Tuning a minibinder against an IS701-like transposase domain

The target is a transposase IS701-like DDE domain-containing protein from a Saprospiraceae bacterium: MITQDAFTSGKSLMGAILEKMVGINKWQKVFFVEVILLFMTIKGKINFTQMGRYSSSPEVRFRNMFKRVFDFVSFNSMFITKHCSDELLIGFDPSYLSKSGKYTPNVGYFYSGVAGMIKRGMEVGCLAIIDVKQNTAYHFEAVQTPAVKKSESETGLVKHYCKIFSDRIRILMKHSKILVVDGWFNKKNFVDAMAQLGLEVICRLRHDANLKYIYNGPKKKEEVVQKIFRKGRSQEYR

The starting design is an 82-residue minibinder: SEEELSEEQQRRLLRQIQLIIAAFQIAALILQRAEDDDDDVDMEFSLDGNTVSVSVQRSNDDDDDDDPPEYSIELEIDLPER

Predicted structure:
Amino acid sequence: MITQDAFTSGKSLMGAILEKMVGINKWQKVFFVEVILLFMTIKGKINFTQMGRYSSSPEVRFRNMFKRVFDFVSFNSMFITKHCSDELLIGFDPSYLSKSGKYTPNVGYFYSGVAGMIKRGMEVGCLAIIDVKQNTAYHFEAVQTPAVKKSESETGLVKHYCKIFSDRIRILMKHSKILVVDGWFNKKNFVDAMAQLGLEVICRLRHDANLKYIYNGPKKKEEVVQKIFRKGRSQEYR
Amino acid sequence: SEEELSEEQQRRLLRQIQLIIAAFQIAALILQRAEDDDDDVDMEFSLDGNTVSVSVQRSNDDDDDDDPPEYSIELEIDLPER
């Protein structure tokens, strides 16, 4: 349960980070803090109706503000810098619901611009910063994978994953130069691209992870392994 | 310190905030993709210990089969003992 001291500490912690962020106005800072605190306050299921009920803002404002772009990467990077140790790795793991193939009850949706419709299934690539000393992981960013046609399955995926890192390399390098991924990524084109960005790639061979995506159906849960050392192109980073 | 959270309580607060931020980002991803023409998407979140669950439904704007598909994502951040 959340106490008044926890609310005060949470507001102070978030405020300190938000105040250092660039390109965020006062209303966005207030809204971000309000949402986090509402999640801490509302018991049971939380939805936009409940958010409107527990605040002075109407439900539709929460729906609209959740659609607004917020710089999660900057916030998370500062959060990590403030609380992590000095021994960090970058973790990346895509999660995809290809098991059901044709339909997957309880899976989400994303648009295909060409089809103009929501398609079943999605892949979310999760970037995390792994703190070796604390043996834990900090969420960094969730990146949805665009719909991929079968004819582009492998080449398109590798291209997409490389772009994730190239677009974010400067902020990721603030935390680590070592990237840990599963064995699927042990591919020359991927490893070479990461090396050109200055990243050293370690491919894991087993699953053990502190960060998971779990589907809420049966109680069974799936773990994502984070930690394995493997030489694809091992060297001191740059 | 002036604010009186124990070290353990503060660590749990940080984890809770991080879990919520991850859920927030995933929700934003889903809502931004659904904003075309039938973007009446309802989301439900629940926080339980170190786990945040996100359940998503379309509102009942109709369509062929009535209940839109629903999915849920559960995010867990482990707090190992070491």

The site is a largely hydrophobic surface that includes target Phe32, Phe39, Phe66, Phe72 and Phe79, bordered by a target strand carrying His139 and Ala142. The binder lays its helix across this surface, while Phe45 in its first strand pairs backbone to backbone with target Ile46.

All the structures here are computer models, and every binding outcome is a prediction drawn from them. Each round mutates the baseline, the best binder so far.

Round 1. Problem: What does R15K+F24P+D37K, all in the helix, do to binding? Solution: Predicted affinity decreases sharply, and the baseline stays. Binder Phe24 rests against target Phe32, Val35, Phe66 and Phe72, whereas proline keeps only Val35 and Phe66. Lys15 gains hydrogen bonds to target Thr136 and Ala137, and Lys37 has no stable partner. Proline is the likeliest culprit, since it fills less space and disrupts helical hydrogen bonding, but it is not tested alone.

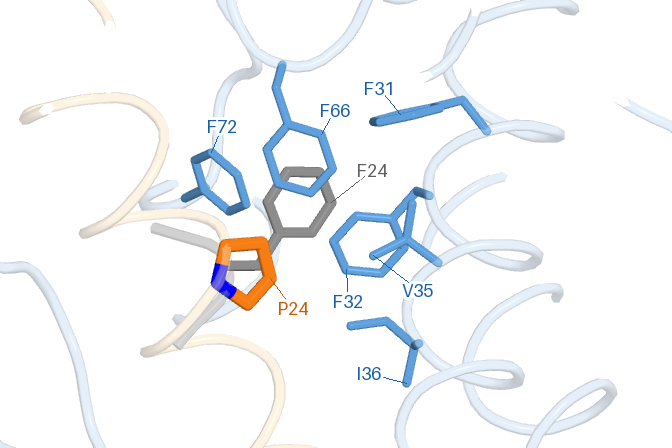
F24P beside target Phe32, Val35, Phe66 and Phe72, with the old side chain gray, the new one orange and target residues blue. The close-ups each come from a single predicted structure, whose polar contacts are dashed; the text follows the consensus of the predictions, so the two can differ.

Round 2. Problem: How does the binder fare with I26T in the helix and Y71F+I73P in the third strand? Solution: The set is predicted to be harmless, with no gain to carry forward. Binder position 26 only grazes target Ala142 either way, position 71 loses a faint touch on target Val107, and position 73 stays unengaged. This proline may be tolerated because the strand contributes little in this pose.

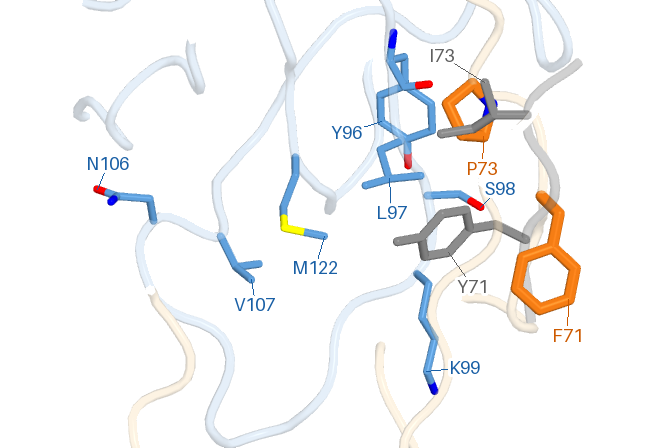
Y71F+I73P near target Leu97, Ser98 and Val107.

Round 3. Problem: What follows from I17V+I30F+R33Q along the helix? Solution: Predicted affinity holds level, so the baseline stands. All three original residues make only glancing contact. Now Val17 packs against target Leu13 and Phe79, Phe30 meets target Val124, and Gln33 hydrogen-bonds to target Gln144. The contacts do not explain why these additions bring no benefit.

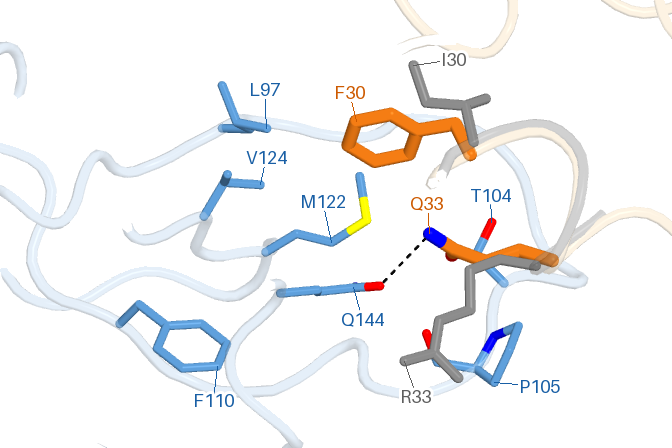
R33Q+I30F with target Met122, Val124 and Gln144.

Round 4. Problem: Does D42E in the first strand, with E70R in a loop, matter? Solution: By the model, the binder is about as likely to bind as before, and neither mutation is kept. Glu42 preserves the salt bridge to target Arg63 and no longer sits close to the like charge of target Glu59. Binder position 70 has no lasting contact with either charge.

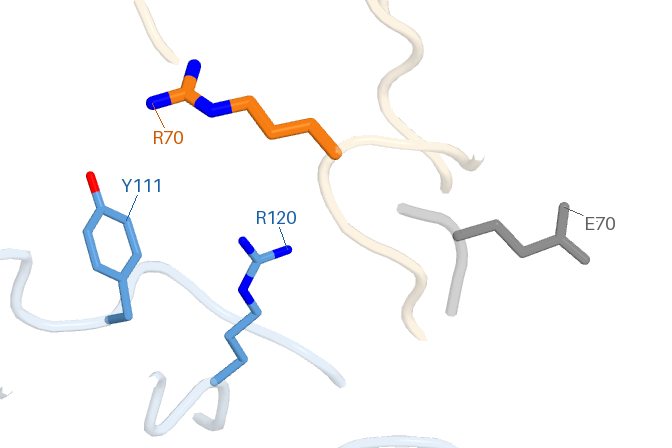
E70R near target Tyr111 and Arg120, with the old binder laid onto the new pose.

Round 5. Problem: What about R58N+Y71S, in the second and third strands? Solution: The pair is predicted to be neutral and is set aside. Binder position 58 stays clear of the target. Ser71 trades the tyrosine's slight contact with target Val107 for a hydrogen bond to the backbone of target Ser98. Such a bond may do little more than replace one to water.

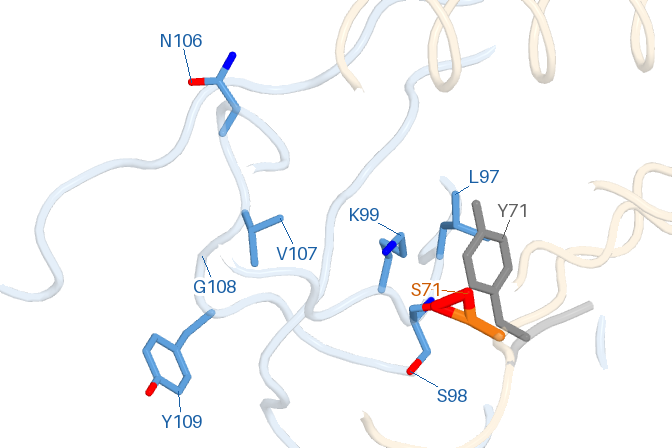
Y71S with target Ser98 and Val107.

Round 6. Problem: How does Q16D in the helix, plus D78N in the last loop, turn out? Solution: Predicted binding barely moves, and the baseline remains. The shorter Asp16 loses contact with target Met40, and Asn78 gives up a backbone hydrogen bond to target Thr136. As the pose shifts, binder Glu70 and Ser72 form backbone bonds with target Lys102 and Ser100, which may compensate.

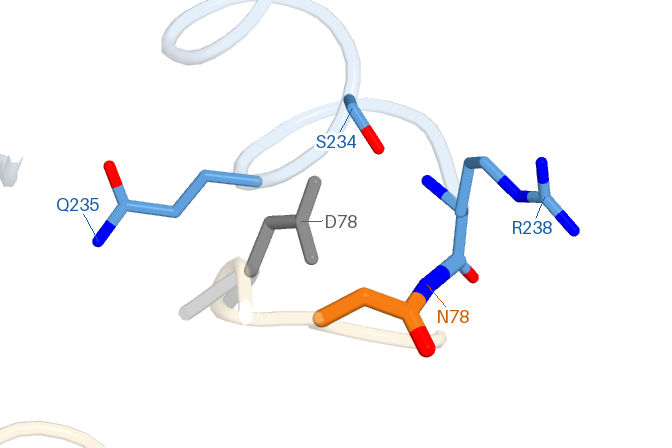
D78N near target Ser234, Gln235 and Arg238, with the old binder laid onto the new pose.

Round 7. Problem: What happens with aspartates in the helix and two strands, R15D+E44D+E74D? Solution: The design is predicted to bind about as tightly, and is not adopted. Binder position 44 exchanges its salt bridge with target Lys45 for a hydrogen bond to target Asn47, plausibly an even trade. Position 15 only brushes target Thr136 whichever charge it carries, and position 74 remains free.

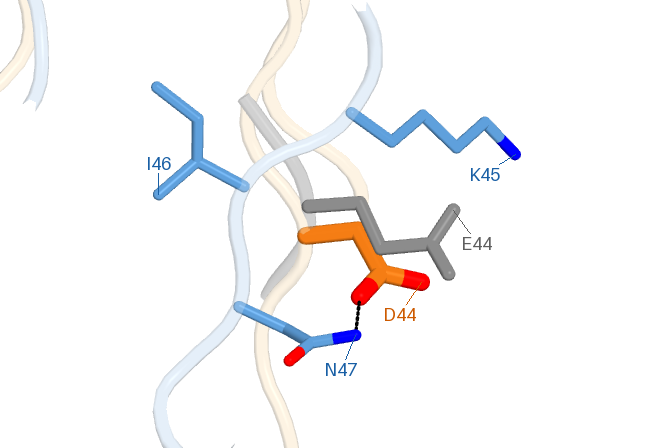
E44D with target Lys45, Ile46 and Asn47.

Round 8. Problem: What comes of replacing two acids in the third strand with E74L+E76K? Solution: Predicted affinity is essentially unchanged, as is the baseline. Neither binder position holds a contact before or after, so the new hydrophobic and positive side chains apparently have nothing to work with.

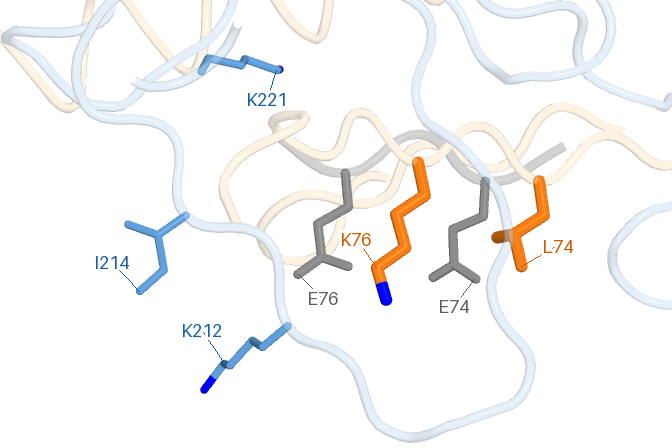
E74L+E76K near target Lys212, Ile214 and Lys221.

Round 9. Problem: How does F24I in the helix fare alongside S72T+E74D in the third strand? Solution: The combination is predicted to be harmless, though not worth keeping. Binder Ile24 retains target Val35, Phe66 and Phe72, and swaps Phe32 for Phe39. The strand mutations make no stable contacts. This pocket seems to accept a bulky hydrophobic side chain without an aromatic ring.

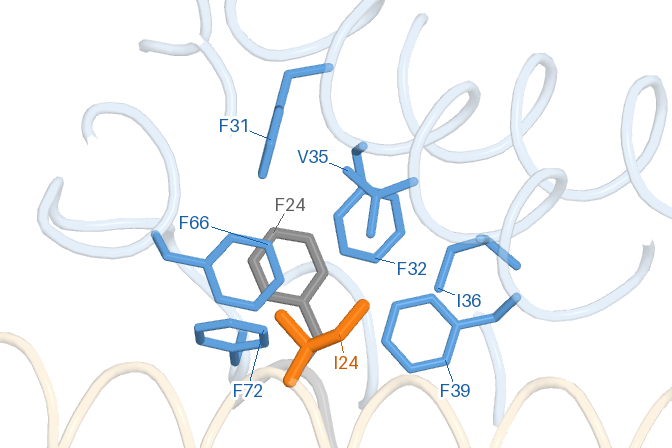
F24I among target Phe32, Val35, Phe39, Phe66 and Phe72.

Round 10. Problem: What is the effect of Q25D in the helix with L75I in the third strand? Solution: The binder is predicted to bind more tightly, and this becomes the baseline. Asp25 keeps the glutamine's hydrogen bonds to target His139 and the Ala142 backbone, using a shorter, less flexible side chain. Binder position 75, previously unengaged, now packs against target Phe39 and pairs with the backbone of target Ile46, the role Phe45 had at the start. The first strand loses its bonds to target Arg63, while binder Met43 reaches target Leu97. Isoleucine favors strands and may support this rearrangement, but the two mutations cannot be credited separately.

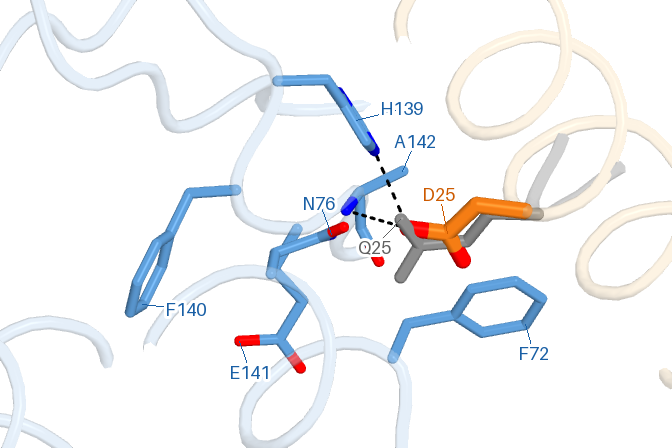
Q25D with target Phe72, His139 and Ala142.

Round 11. Problem: How does F24L+D42E, in the helix and first strand, compare with this baseline? Solution: Predicted affinity stays about the same, and both are dropped. Binder Leu24 lets go of target Phe31 and Phe32, picks up Phe39, and holds Val35, Phe66 and Phe72, much like isoleucine. Either acid at binder position 42 merely skims target Leu97 and Ser98.

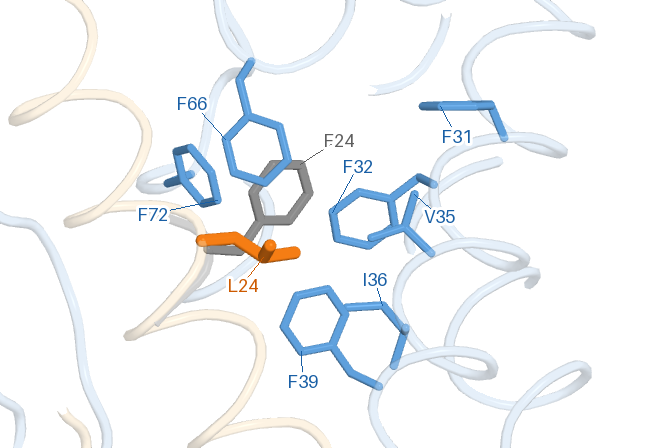
F24L among target Val35, Phe39, Phe66 and Phe72.

Round 12. Problem: What does E4N in the opening loop do together with A28M in the helix? Solution: Predicted affinity increases, and both join the baseline. Binder Ala28 hardly reaches target Phe66, whereas methionine packs against both Phe66 and Phe72. Its long, flexible, nonpolar chain suits these aromatic rings. Binder Glu35 also gains a salt bridge to target Lys67. Position 4 has no consistent contact in this comparison, so Met28 is the more plausible cause, though it is not isolated.

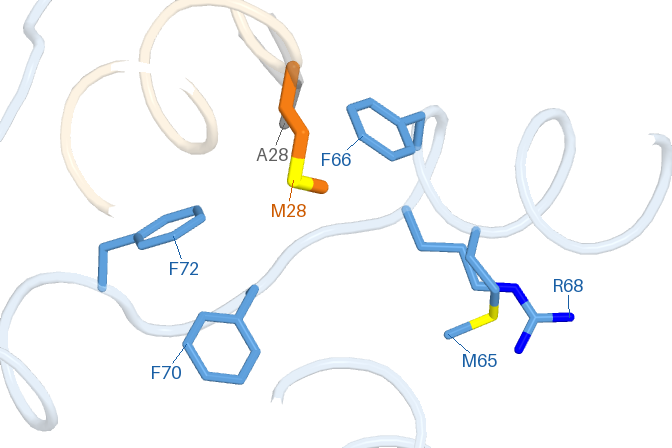
A28M with target Phe66 and Phe72.

Round 13. Problem: What results from Q18M+I30M in the helix plus E76I in the third strand? Solution: By the model, the binder is more likely to bind, and all three are carried forward. Met18 gives up a hydrogen bond to the backbone of target His139 but packs against that residue as well as Phe79 and Tyr138. Met30 reaches target Leu97, where isoleucine had no partner, and Ile76 lies against target Lys45. Binder Ile73 and Ile77 gain packing on target Phe66 and Ile46, respectively, although binder Gln32 loses hydrogen bonds. Broader nonpolar contact may explain the shared gain.

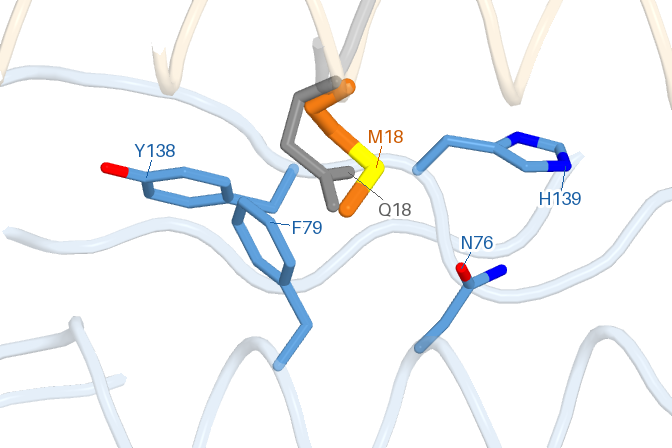
Q18M with target Phe79, Tyr138 and His139.

Round 14. Problem: What do the strand mutations F45Y+I73V change? Solution: The design is predicted to bind more weakly, so the baseline holds. Binder Phe45 is by now disengaged, but Tyr45 packs against target Phe39 and hydrogen-bonds to its backbone. Val73 leaves target Phe48 and Phe66 for Leu97, and the binder takes a different pose. The tyrosine may draw it out of position, or the smaller valine may anchor it less well.

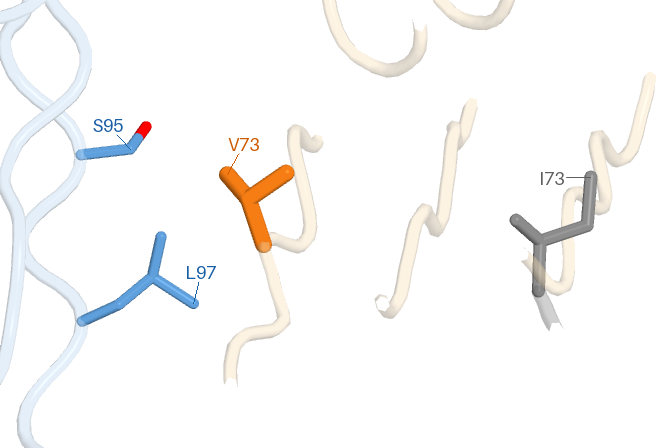
I73V near target Ser95 and Leu97, with the old binder laid onto the new pose.

Round 15. Problem: What about D25Y+M28I in the helix with I75Y in the third strand? Solution: The set is predicted to be very harmful and is discarded. Tyr25 still packs against the target but loses the hydrogen bonds to target His139 and Ala142. Ile28 keeps target Phe72 and loses Phe66. In a different pose, Tyr75 abandons target Phe39 and the Ile46 pairing for Cys126, Ala128 and His139. The tyrosines may be too bulky for the old arrangement, though any of the three could be responsible.

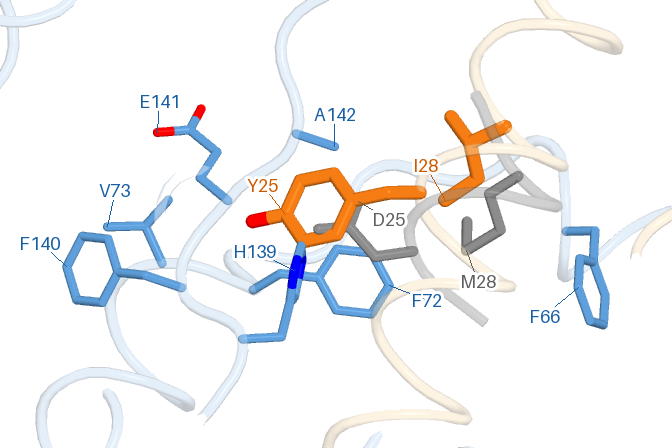
D25Y+M28I with target Phe66, Phe72, His139 and Ala142.

Round 16. Problem: Does L14I in the helix, with D67E in a loop, make a difference? Solution: Predicted binding is much the same, and the baseline is retained. Binder Ile14 loses target Leu13 but keeps Phe79 and His83, which seems to be enough. Neither acid at binder position 67 engages the target.

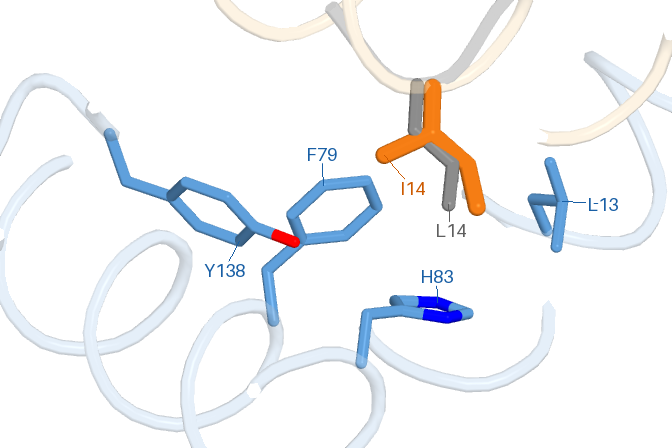
L14I with target Leu13, Phe79 and His83.

Round 17. Problem: How do Q16L+L29V in the helix and E81N near the binder's end perform? Solution: Together they are predicted to be neutral, and none is kept. Leu16 firms up contact with target Ile2 and Met40, while the smaller Val29 loses target Val124 but retains Ala142 and Gln144. These changes may cancel. Asn81 only grazes target Met1.

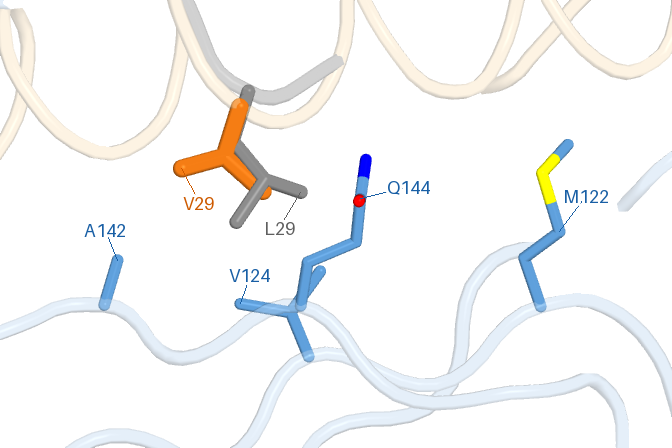
L29V with target Val124, Ala142 and Gln144.

Round 18. Problem: What does E81N do when paired with A34V in the helix? Solution: Predicted affinity shows no clear change, leaving the baseline in place. Neither binder position has a lasting contact before or after. Elsewhere, modest gains in packing accompany the loss of binder Glu35's salt bridge to target Lys67.

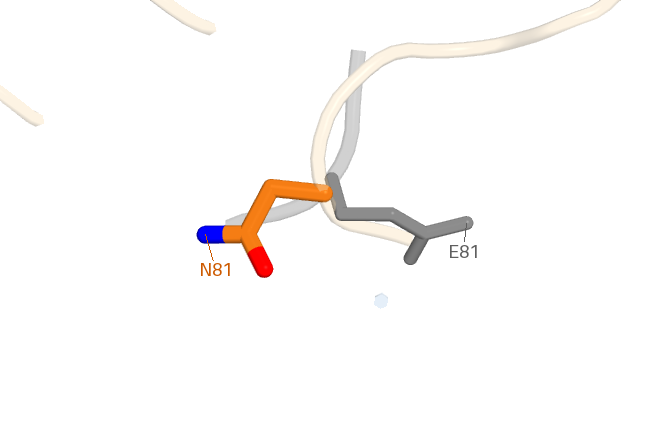
E81N, with no target residue close enough to be drawn.

The best design comes from round 13 and carries E4N+Q18M+Q25D+A28M+I30M+L75I+E76I. It is predicted to bind much more tightly than the start, with a confidently modeled interface.

Its sequence is: SEENLSEEQQRRLLRQIMLIIAAFDIAMLMLQRAEDDDDDVDMEFSLDGNTVSVSVQRSNDDDDDDDPPEYSIEIIIDLPER

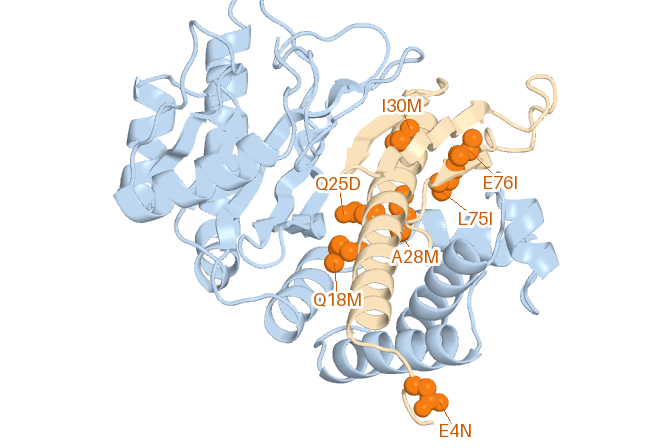
The final complex, with the target pale blue, the binder pale orange and the side chains that differ from the start as orange spheres.

So what does this target want? The predictions favor an unbroken helix with a broad hydrophobic face. Binder Ile20, Ile21 and position 24 cover the patch around target Phe32, Ile36 and Phe72, with phenylalanine, isoleucine or leucine all accepted at 24. Leucine or isoleucine at 14 serves target Phe79. The favored designs add methionines at binder positions 18, 28 and 30, reaching target Tyr138, Phe66 and Leu97, respectively. At binder position 25, they keep a compact polar side chain that hydrogen-bonds to target His139 and the Ala142 backbone.

The predictions also favor a third strand paired with target Ile46, with binder isoleucines at 73, 75 and 77 packing against target Phe66, Phe39 and Ile46. They caution against proline at binder position 24, tyrosines at 25 and 75 with isoleucine at 28, and tyrosine at 45 with valine at 73, although each is seen only in combination. Swapping charges or adding hydrogen bonds around the rim offers little predicted benefit.